Engineering a nanobody against a Helicobacter DUF493 protein

The target is a DUF493 domain-containing protein from Helicobacter, and the sequence used here may represent one domain of it. The site of interest spans part of a helix, the loop that follows it and the neighboring strands.

Target sequence: MQHIEGKPDITYPCQWEYRIVGEKQHRIEEIVGDIMQKPYYLEVKNHSSGGRFVSMHLSTMVDSEEERNEIFSKLANHKEIKMVI

The binder is a nanobody of 120 residues with three binding loops, CDR1, CDR2 and CDR3. Its residues are numbered sequentially along the chain, without an antibody numbering scheme.

Starting sequence: QVQLQESGGGLVQPGGSLRLSCAASGSDFKYYFMGWYRQTPGNQRELVATISTYGRTNYADSLKGRFTISRENAENTVYLQMNSLKPEDTAIYYCKYEYMSRYSGPYAYWGQGTQVTVSS

A model of the two together, with the target as the first chain:
Amino acid sequence: MQHIEGKPDITYPCQWEYRIVGEKQHRIEEIVGDIMQKPYYLEVKNHSSGGRFVSMHLSTMVDSEEERNEIFSKLANHKEIKMVI
Amino acid sequence: QVQLQESGGGLVQPGGSLRLSCAASGSDFKYYFMGWYRQTPGNQRELVATISTYGRTNYADSLKGRFTISRENAENTVYLQMNSLKPEDTAIYYCKYEYMSRYSGPYAYWGQGTQVTVSS
Repeated sequence: MQHIEGKPDITYPCQWEYRIVGEKQHRIEEIVGDIMQKPYYLEVKNHSSGGRFVSMHLSTMVDSEEERNEIFSKLANHKEIKMVI
Repeated sequence: QVQLQESGGGLVQPGGSLRLSCAASGSDFKYYFMGWYRQTPGNQRELVATISTYGRTNYADSLKGRFTISRENAENTVYLQMNSLKPEDTAIYYCKYEYMSRYSGPYAYWGQGTQVTVSS
């Protein structure tokens, strides 16, 4: 059974974390650097079995829901990014 | 406590070049988002260039092609190479470093500045 409550209350500014999946670590690093215009923390979390994919953790301070969603959209819409969570 | 030590400023003729250096004390330099800013009297500090923890650079549009930011993590140093200098580049140049940790930040620190004067 899923919860059907409304959105959680989020107080801004807040630190927000994204999980980013792609094939090449250096490309994810470049893409994040092009998108982010403010300081961020970026690290490798995992490689897939077989080594085809890498999962990276991006953390930054977001000032609003709009900024949070804009970063998500820019990452998720990039053709070299396979998934953003 | 990160300490920043800027150097390389001075007097240079138009068309000349200078390389500014900013040395940071601290073991985690590779995690720092670094930048150069400049300021003329009576004006706000303006962006010159930034370099991310992973080496991605960004430049003020008016300065593209003349200025290059780089970093040397083994020496905890960021550089600004300034070519084809013009009198309007005269300013105090400040190094800034910023970092984020997974749980906190951002934290930002400024250097004391180094004077660059472009004059015939």

All structures and binding effects described here are computed, and none has been tested by experiment. Each variant is made from, and compared with, the best design so far, called the template. Mutations always refer to the nanobody. The starting sequence is the first template, and its position on the target cannot be modeled with confidence.

The first variant combines R56N in CDR2 with R102H and Y103T in CDR3, and predicted binding is roughly preserved. Two positive charges and a large aromatic ring are removed, but the placement remains uncertain and the template stays.

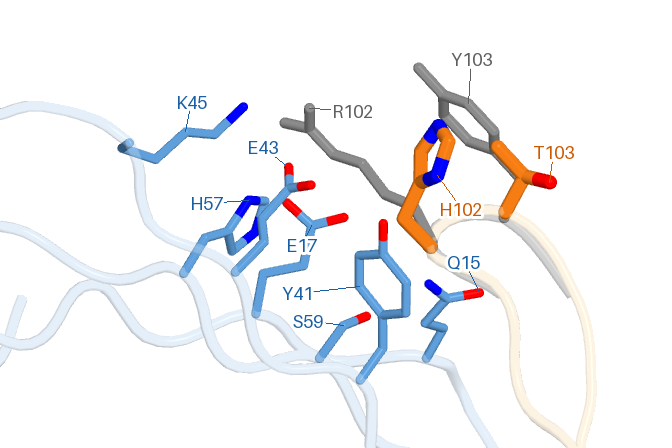
R102H and Y103T are shown with target Q15, Y41 and E43, with old side chains in gray, new ones in orange and target residues in blue. Only one of the repeated predictions is pictured each time, with dashes for its possible hydrogen bonds; the text follows the consensus of the predictions, so the two can differ.

Given F33H in CDR1, the variant is expected to fall short of the template. Histidine is more polar than phenylalanine, so a loss of hydrophobic surface may be responsible, although neither model offers reliable contacts to confirm this.

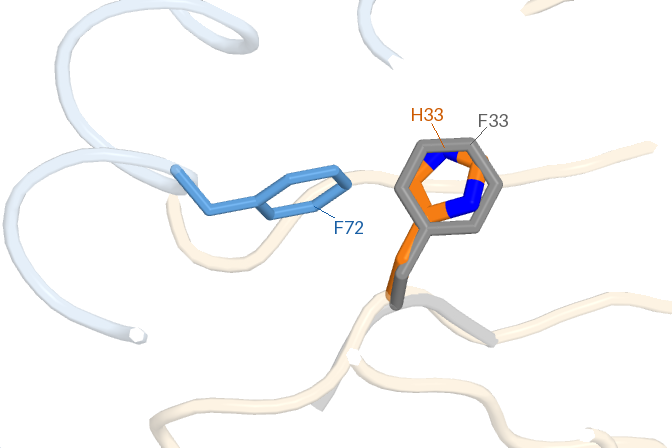
F33H is shown in an overlay with target F72.

Combining T53A and Y54L in CDR2 with Y103I in CDR3 brings a likely loss of affinity. Each mutation replaces a hydroxyl-bearing side chain with a hydrocarbon. The binding position is still unresolved, so no particular contact explains the loss.

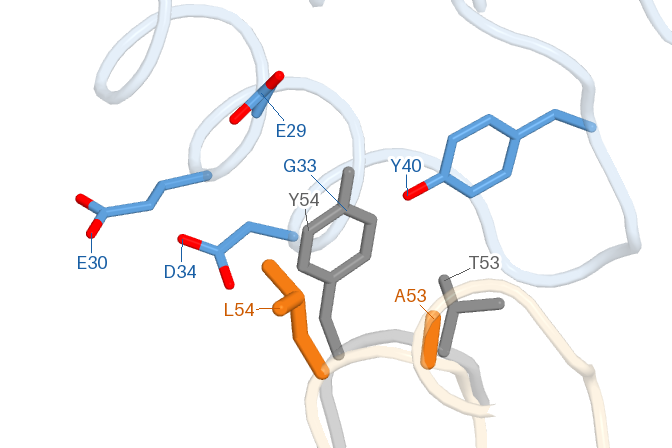
Y54L and T53A are overlaid beside target E29, E30, G33, D34 and Y40.

Under Y54L alone, modeled binding is essentially unchanged, and the placement stays uncertain. The previous loss therefore probably involves T53A, Y103I or the combination. The starting sequence remains the template.

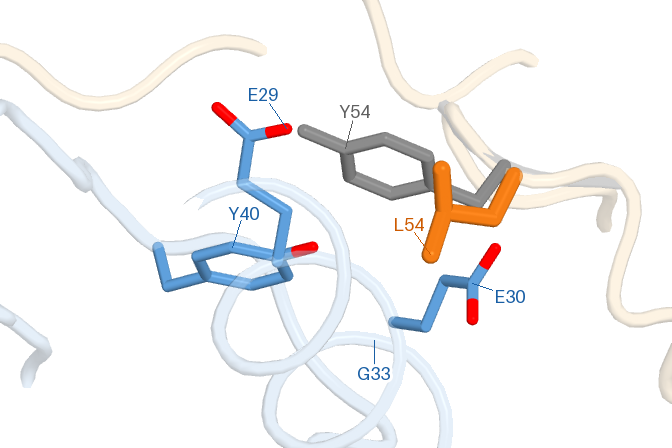
Y54L is overlaid beside target E29, E30, G33 and Y40.

With T53S in CDR2 and S104D and P106E in CDR3, the variant is expected to bind less well than the template. CDR3 acquires two negative charges and loses a proline that restricts its backbone. Either could matter, but there is no dependable structure to judge from.

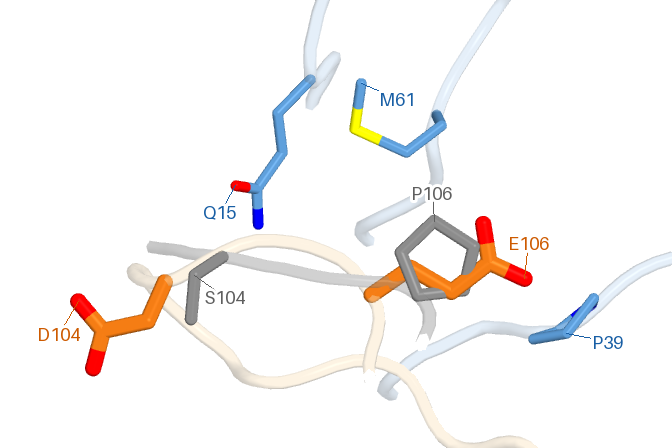
P106E and S104D are shown with target Q15, P39 and M61.

For F33G in CDR1 with S52Q and T53S in CDR2, the prediction is again lower affinity. Glycine removes the aromatic side chain entirely, while glutamine lengthens position 52. The model stays ambiguous, and the effects cannot be separated.

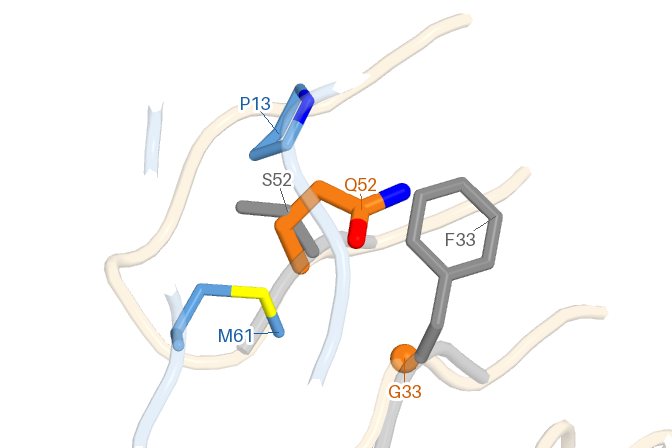
F33G and S52Q are overlaid with target P13 and M61.

Under S52T, Y54H and R56K, all in CDR2, predicted binding improves. The nanobody now takes up a defined position. Its H54 rests against G33 of the target helix, and its K56 lies against target D34 and forms a hydrogen bond to that residue's backbone. Binder T52 only grazes target M36 and Q37. Glycine leaves an open patch on a helix, which may suit a flat ring, though no single mutation can be credited. This variant becomes the template.

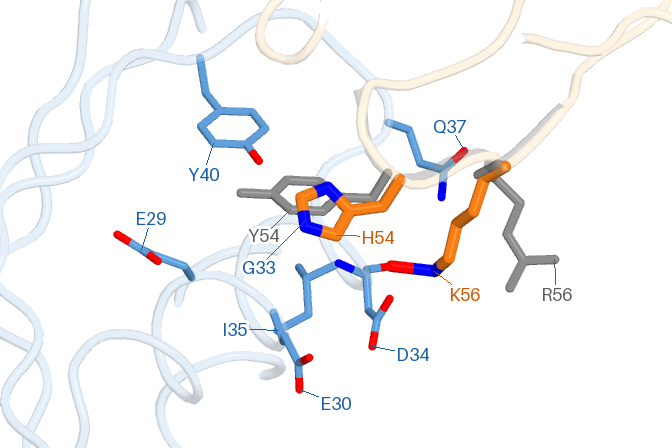
Y54H and R56K are overlaid beside target E30, G33, D34 and Q37.

Given M100W in CDR3, the variant is expected to bind more weakly than this template. The methionine nestles among target Q15, P39, Y40, Y41 and T60, whereas the tryptophan variant has no reliable placement. A flexible, unbranched side chain can adapt to such a surface, and the rigid indole is probably too bulky.

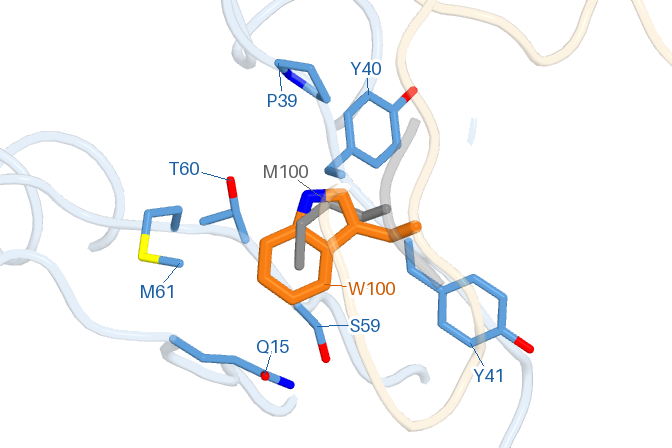
M100W is shown among target Q15, P39, Y40, Y41, T60 and M61.

K56P in CDR2, together with E98Y and Y99D in CDR3, points to a large loss of affinity. In the template, K56 bonds to the backbone of target D34, E98 lies against target P39, and Y99 brushes the same proline. The variant loses its defined position. Proline cannot donate a hydrogen bond and may distort CDR2, but the CDR3 mutations could be equally responsible.

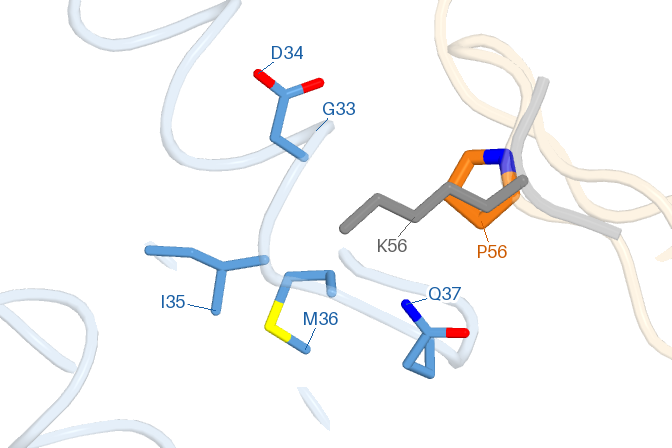
K56P is overlaid beside target G33, D34 and Q37.

Under S104T in CDR3, computed binding is about the same. Serine makes only a glancing contact with target Q15, and threonine makes no persistent contact. That touch appears dispensable, and the template is kept.

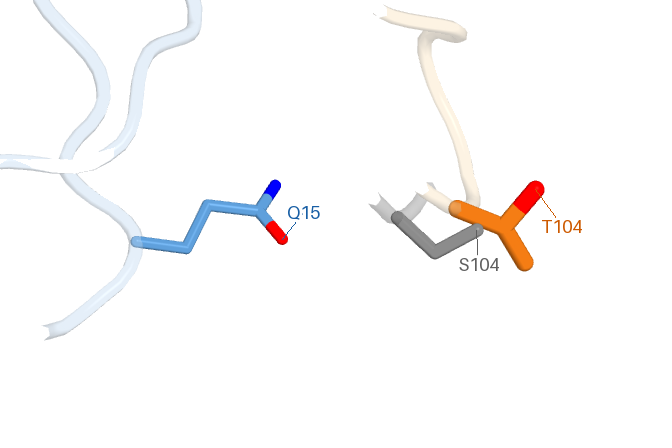
S104T is shown beside target Q15.

With F33V, T52S and E98Q, one in each CDR, the variant is expected to fall far short of the template. Binder F33 ordinarily covers Q37, K38 and P39 of the target loop, with E98 also on P39 and T52 at the margin. No clear placement survives. Valine may be too short to cover the loop, although the other mutations are not tested apart from it here.

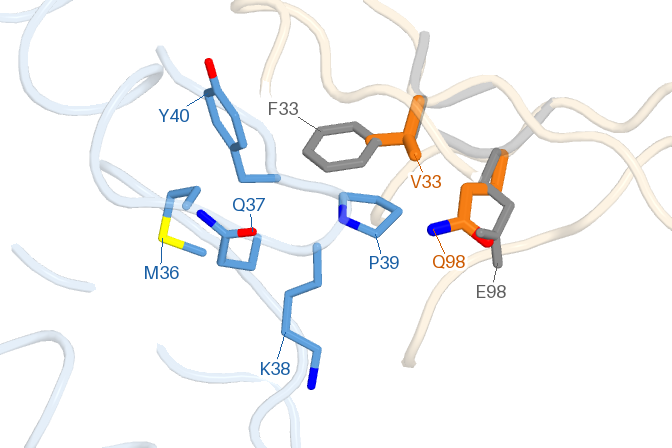
F33V and E98Q are overlaid beside target Q37, K38 and P39.

R102Y, S104N and G105L in CDR3 signal a probable drop in affinity. In the template, R102 lies on target Y41 and E43 and forms a salt bridge with E43, though it also approaches the positive target K45. Binder S104 and G105 lightly touch target Q15 and M61, respectively. The variant cannot be placed confidently. Leucine may crowd a spot that suits glycine, but this is only one possible cause.

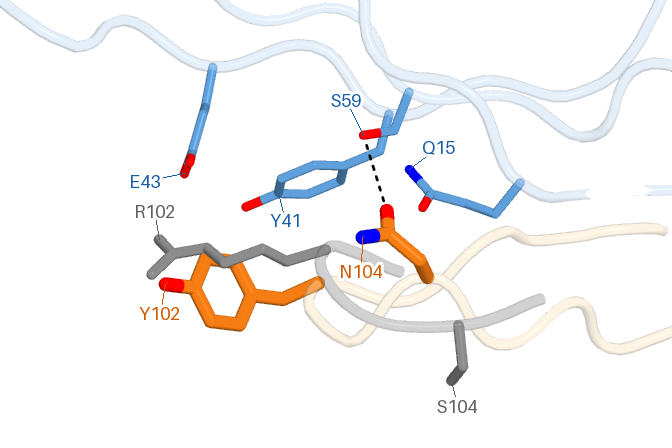
R102Y and S104N are shown with target Q15, Y41, E43 and S59.

Under F33S in CDR1 with E98T and P106W in CDR3, predicted binding is severely impaired. All three original residues lie against target P39, and P106 also meets target M61. Shrinking two and enlarging the third plausibly spoils the fit around P39, and the binding position becomes uncertain.

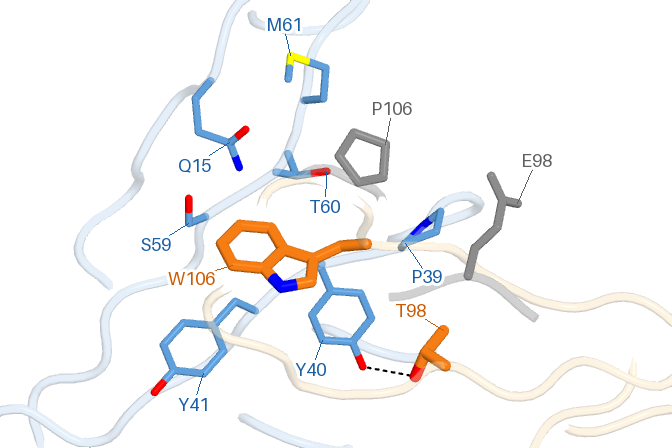
P106W and E98T are shown with target Q15, P39, Y40 and M61.

Given F33Y in CDR1 with E98Y and Y99N in CDR3, the variant is expected to bind much less well than the template. These positions also meet at target P39, and the defined placement is again lost. Keeping a ring at position 33 is not sufficient in this combination. Every variant that alters E98 suffers a large predicted loss, which suggests that it matters, but each carries other mutations too.

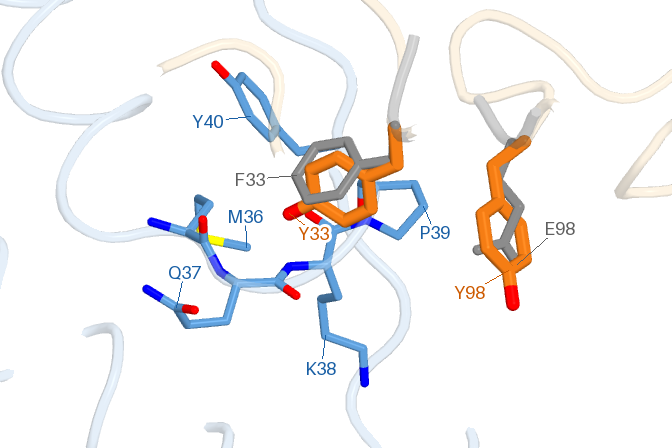
F33Y and E98Y are overlaid beside target Q37, K38, P39 and Y40.

F29E in CDR1 points to a large gain in affinity. Neither the phenylalanine nor the glutamate holds a contact with the target, but their neighbors gain contacts. Binder K30 forms a salt bridge with target E29, while binder Y31 hydrogen-bonds to that same glutamate and settles against target Y40. The effect seems indirect, perhaps because replacing a hydrophobic residue lets CDR1 adopt a different shape. This variant becomes the template.

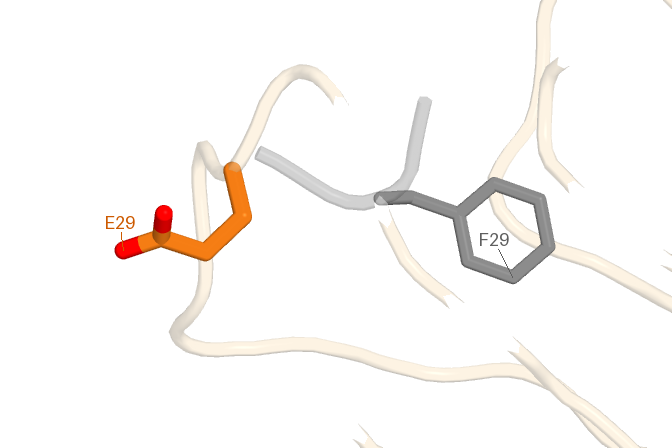
F29E is shown in an overlay, with no target residue close enough to draw.

Under T52S, H54Y and K56R in CDR2, modeled binding is largely preserved. Binder S52 grazes target G33, where threonine had no lasting contact. H54 in this template lies on target E30, and tyrosine extends the contact to target E29 and G33. Arginine keeps the hydrogen bond to the backbone of target D34 but rests on Q37 instead of D34. These mutations restore the starting CDR2, so with F29E present either version appears to serve. The template is unchanged.

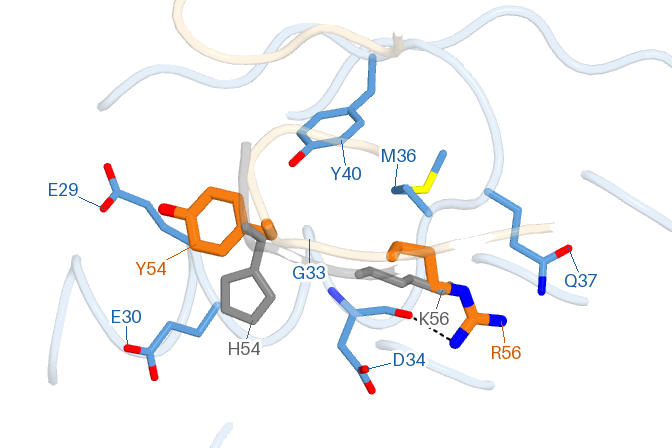
H54Y and K56R are shown with target E29, E30, G33, D34 and Q37.

With T52S in CDR2 and R102L and Y103H in CDR3, the variant is expected to surpass the template. Position 52 has no persistent contact before or after, and position 103 still only brushes target Q15. Leucine keeps the backbone hydrogen bond to target Q15 and the packing on target Y41. It gives up the contact and salt bridge with target E43, but also removes a positive charge near target K45. Elsewhere, binder S101 gains a backbone hydrogen bond to Q15, H54 gains contact with D34 and K56 with Q37, while P106 leaves P39. Relief of repulsion and a small resettling of the loops may outweigh the lost salt bridge, though the mutations are not isolated. All three are retained.

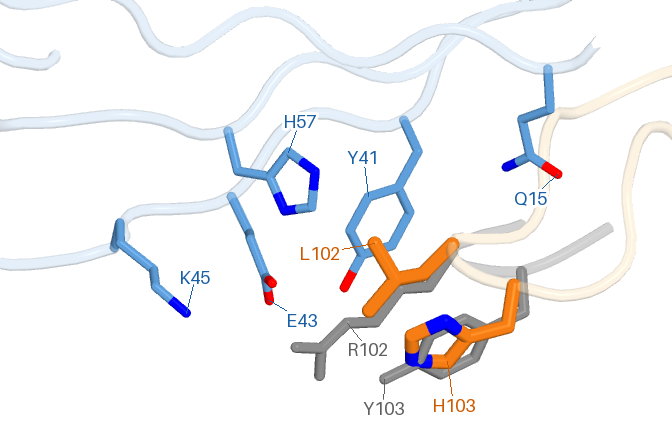
R102L and Y103H are shown with target Q15, Y41, E43 and K45.

This last variant is the best design overall, with a confidently modeled interface and predicted binding far better than at the start. It carries F29E, Y54H, R56K, R102L and Y103H, and position 52 has returned to serine.

Final sequence: QVQLQESGGGLVQPGGSLRLSCAASGSDEKYYFMGWYRQTPGNQRELVATISTHGKTNYADSLKGRFTISRENAENTVYLQMNSLKPEDTAIYYCKYEYMSLHSGPYAYWGQGTQVTVSS

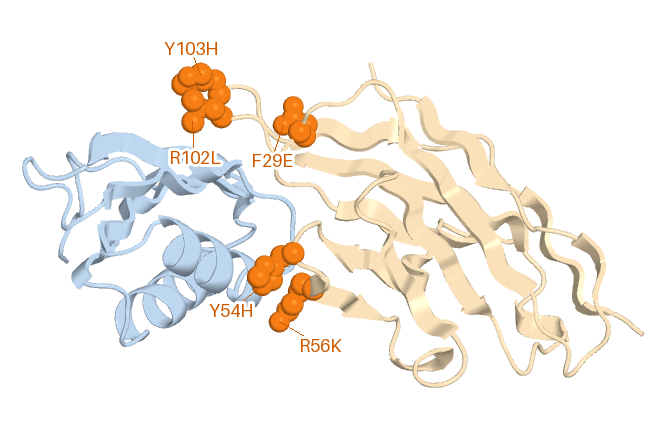
The final complex is shown with the target in pale blue, the nanobody in pale orange and side chains that differ from the start as orange spheres.

The predictions favor a binder that covers the target's loop and holds the helix and strands on either side. At the loop, binder F33 lays a nonpolar ring over target Q37 to Y40, E98 rests on P39, and the flexible M100 fits among Q15, P39, Y40, Y41, T60 and M61. At the helix, the acidic target E29 is matched by binder K30 and Y31, with the Y31 ring also on target Y40 and L42. These CDR1 contacts are favored by glutamate in place of phenylalanine at binder position 29. A polar ring at position 54 and a long basic side chain at 56 suit the stretch from target E30 to Q37. At the strands, the backbone of binder S101, L102 and G105 hydrogen-bonds to target Q15, L102 lies on Y41 without needing a salt bridge, and P106 covers M61.

The models disfavor tryptophan at binder position 100 and histidine at 33, each tested alone. More tentatively, since the evidence comes from combined mutations, they argue against replacing E98, shrinking F33, placing proline at 56 or adding bulk at 105 and 106.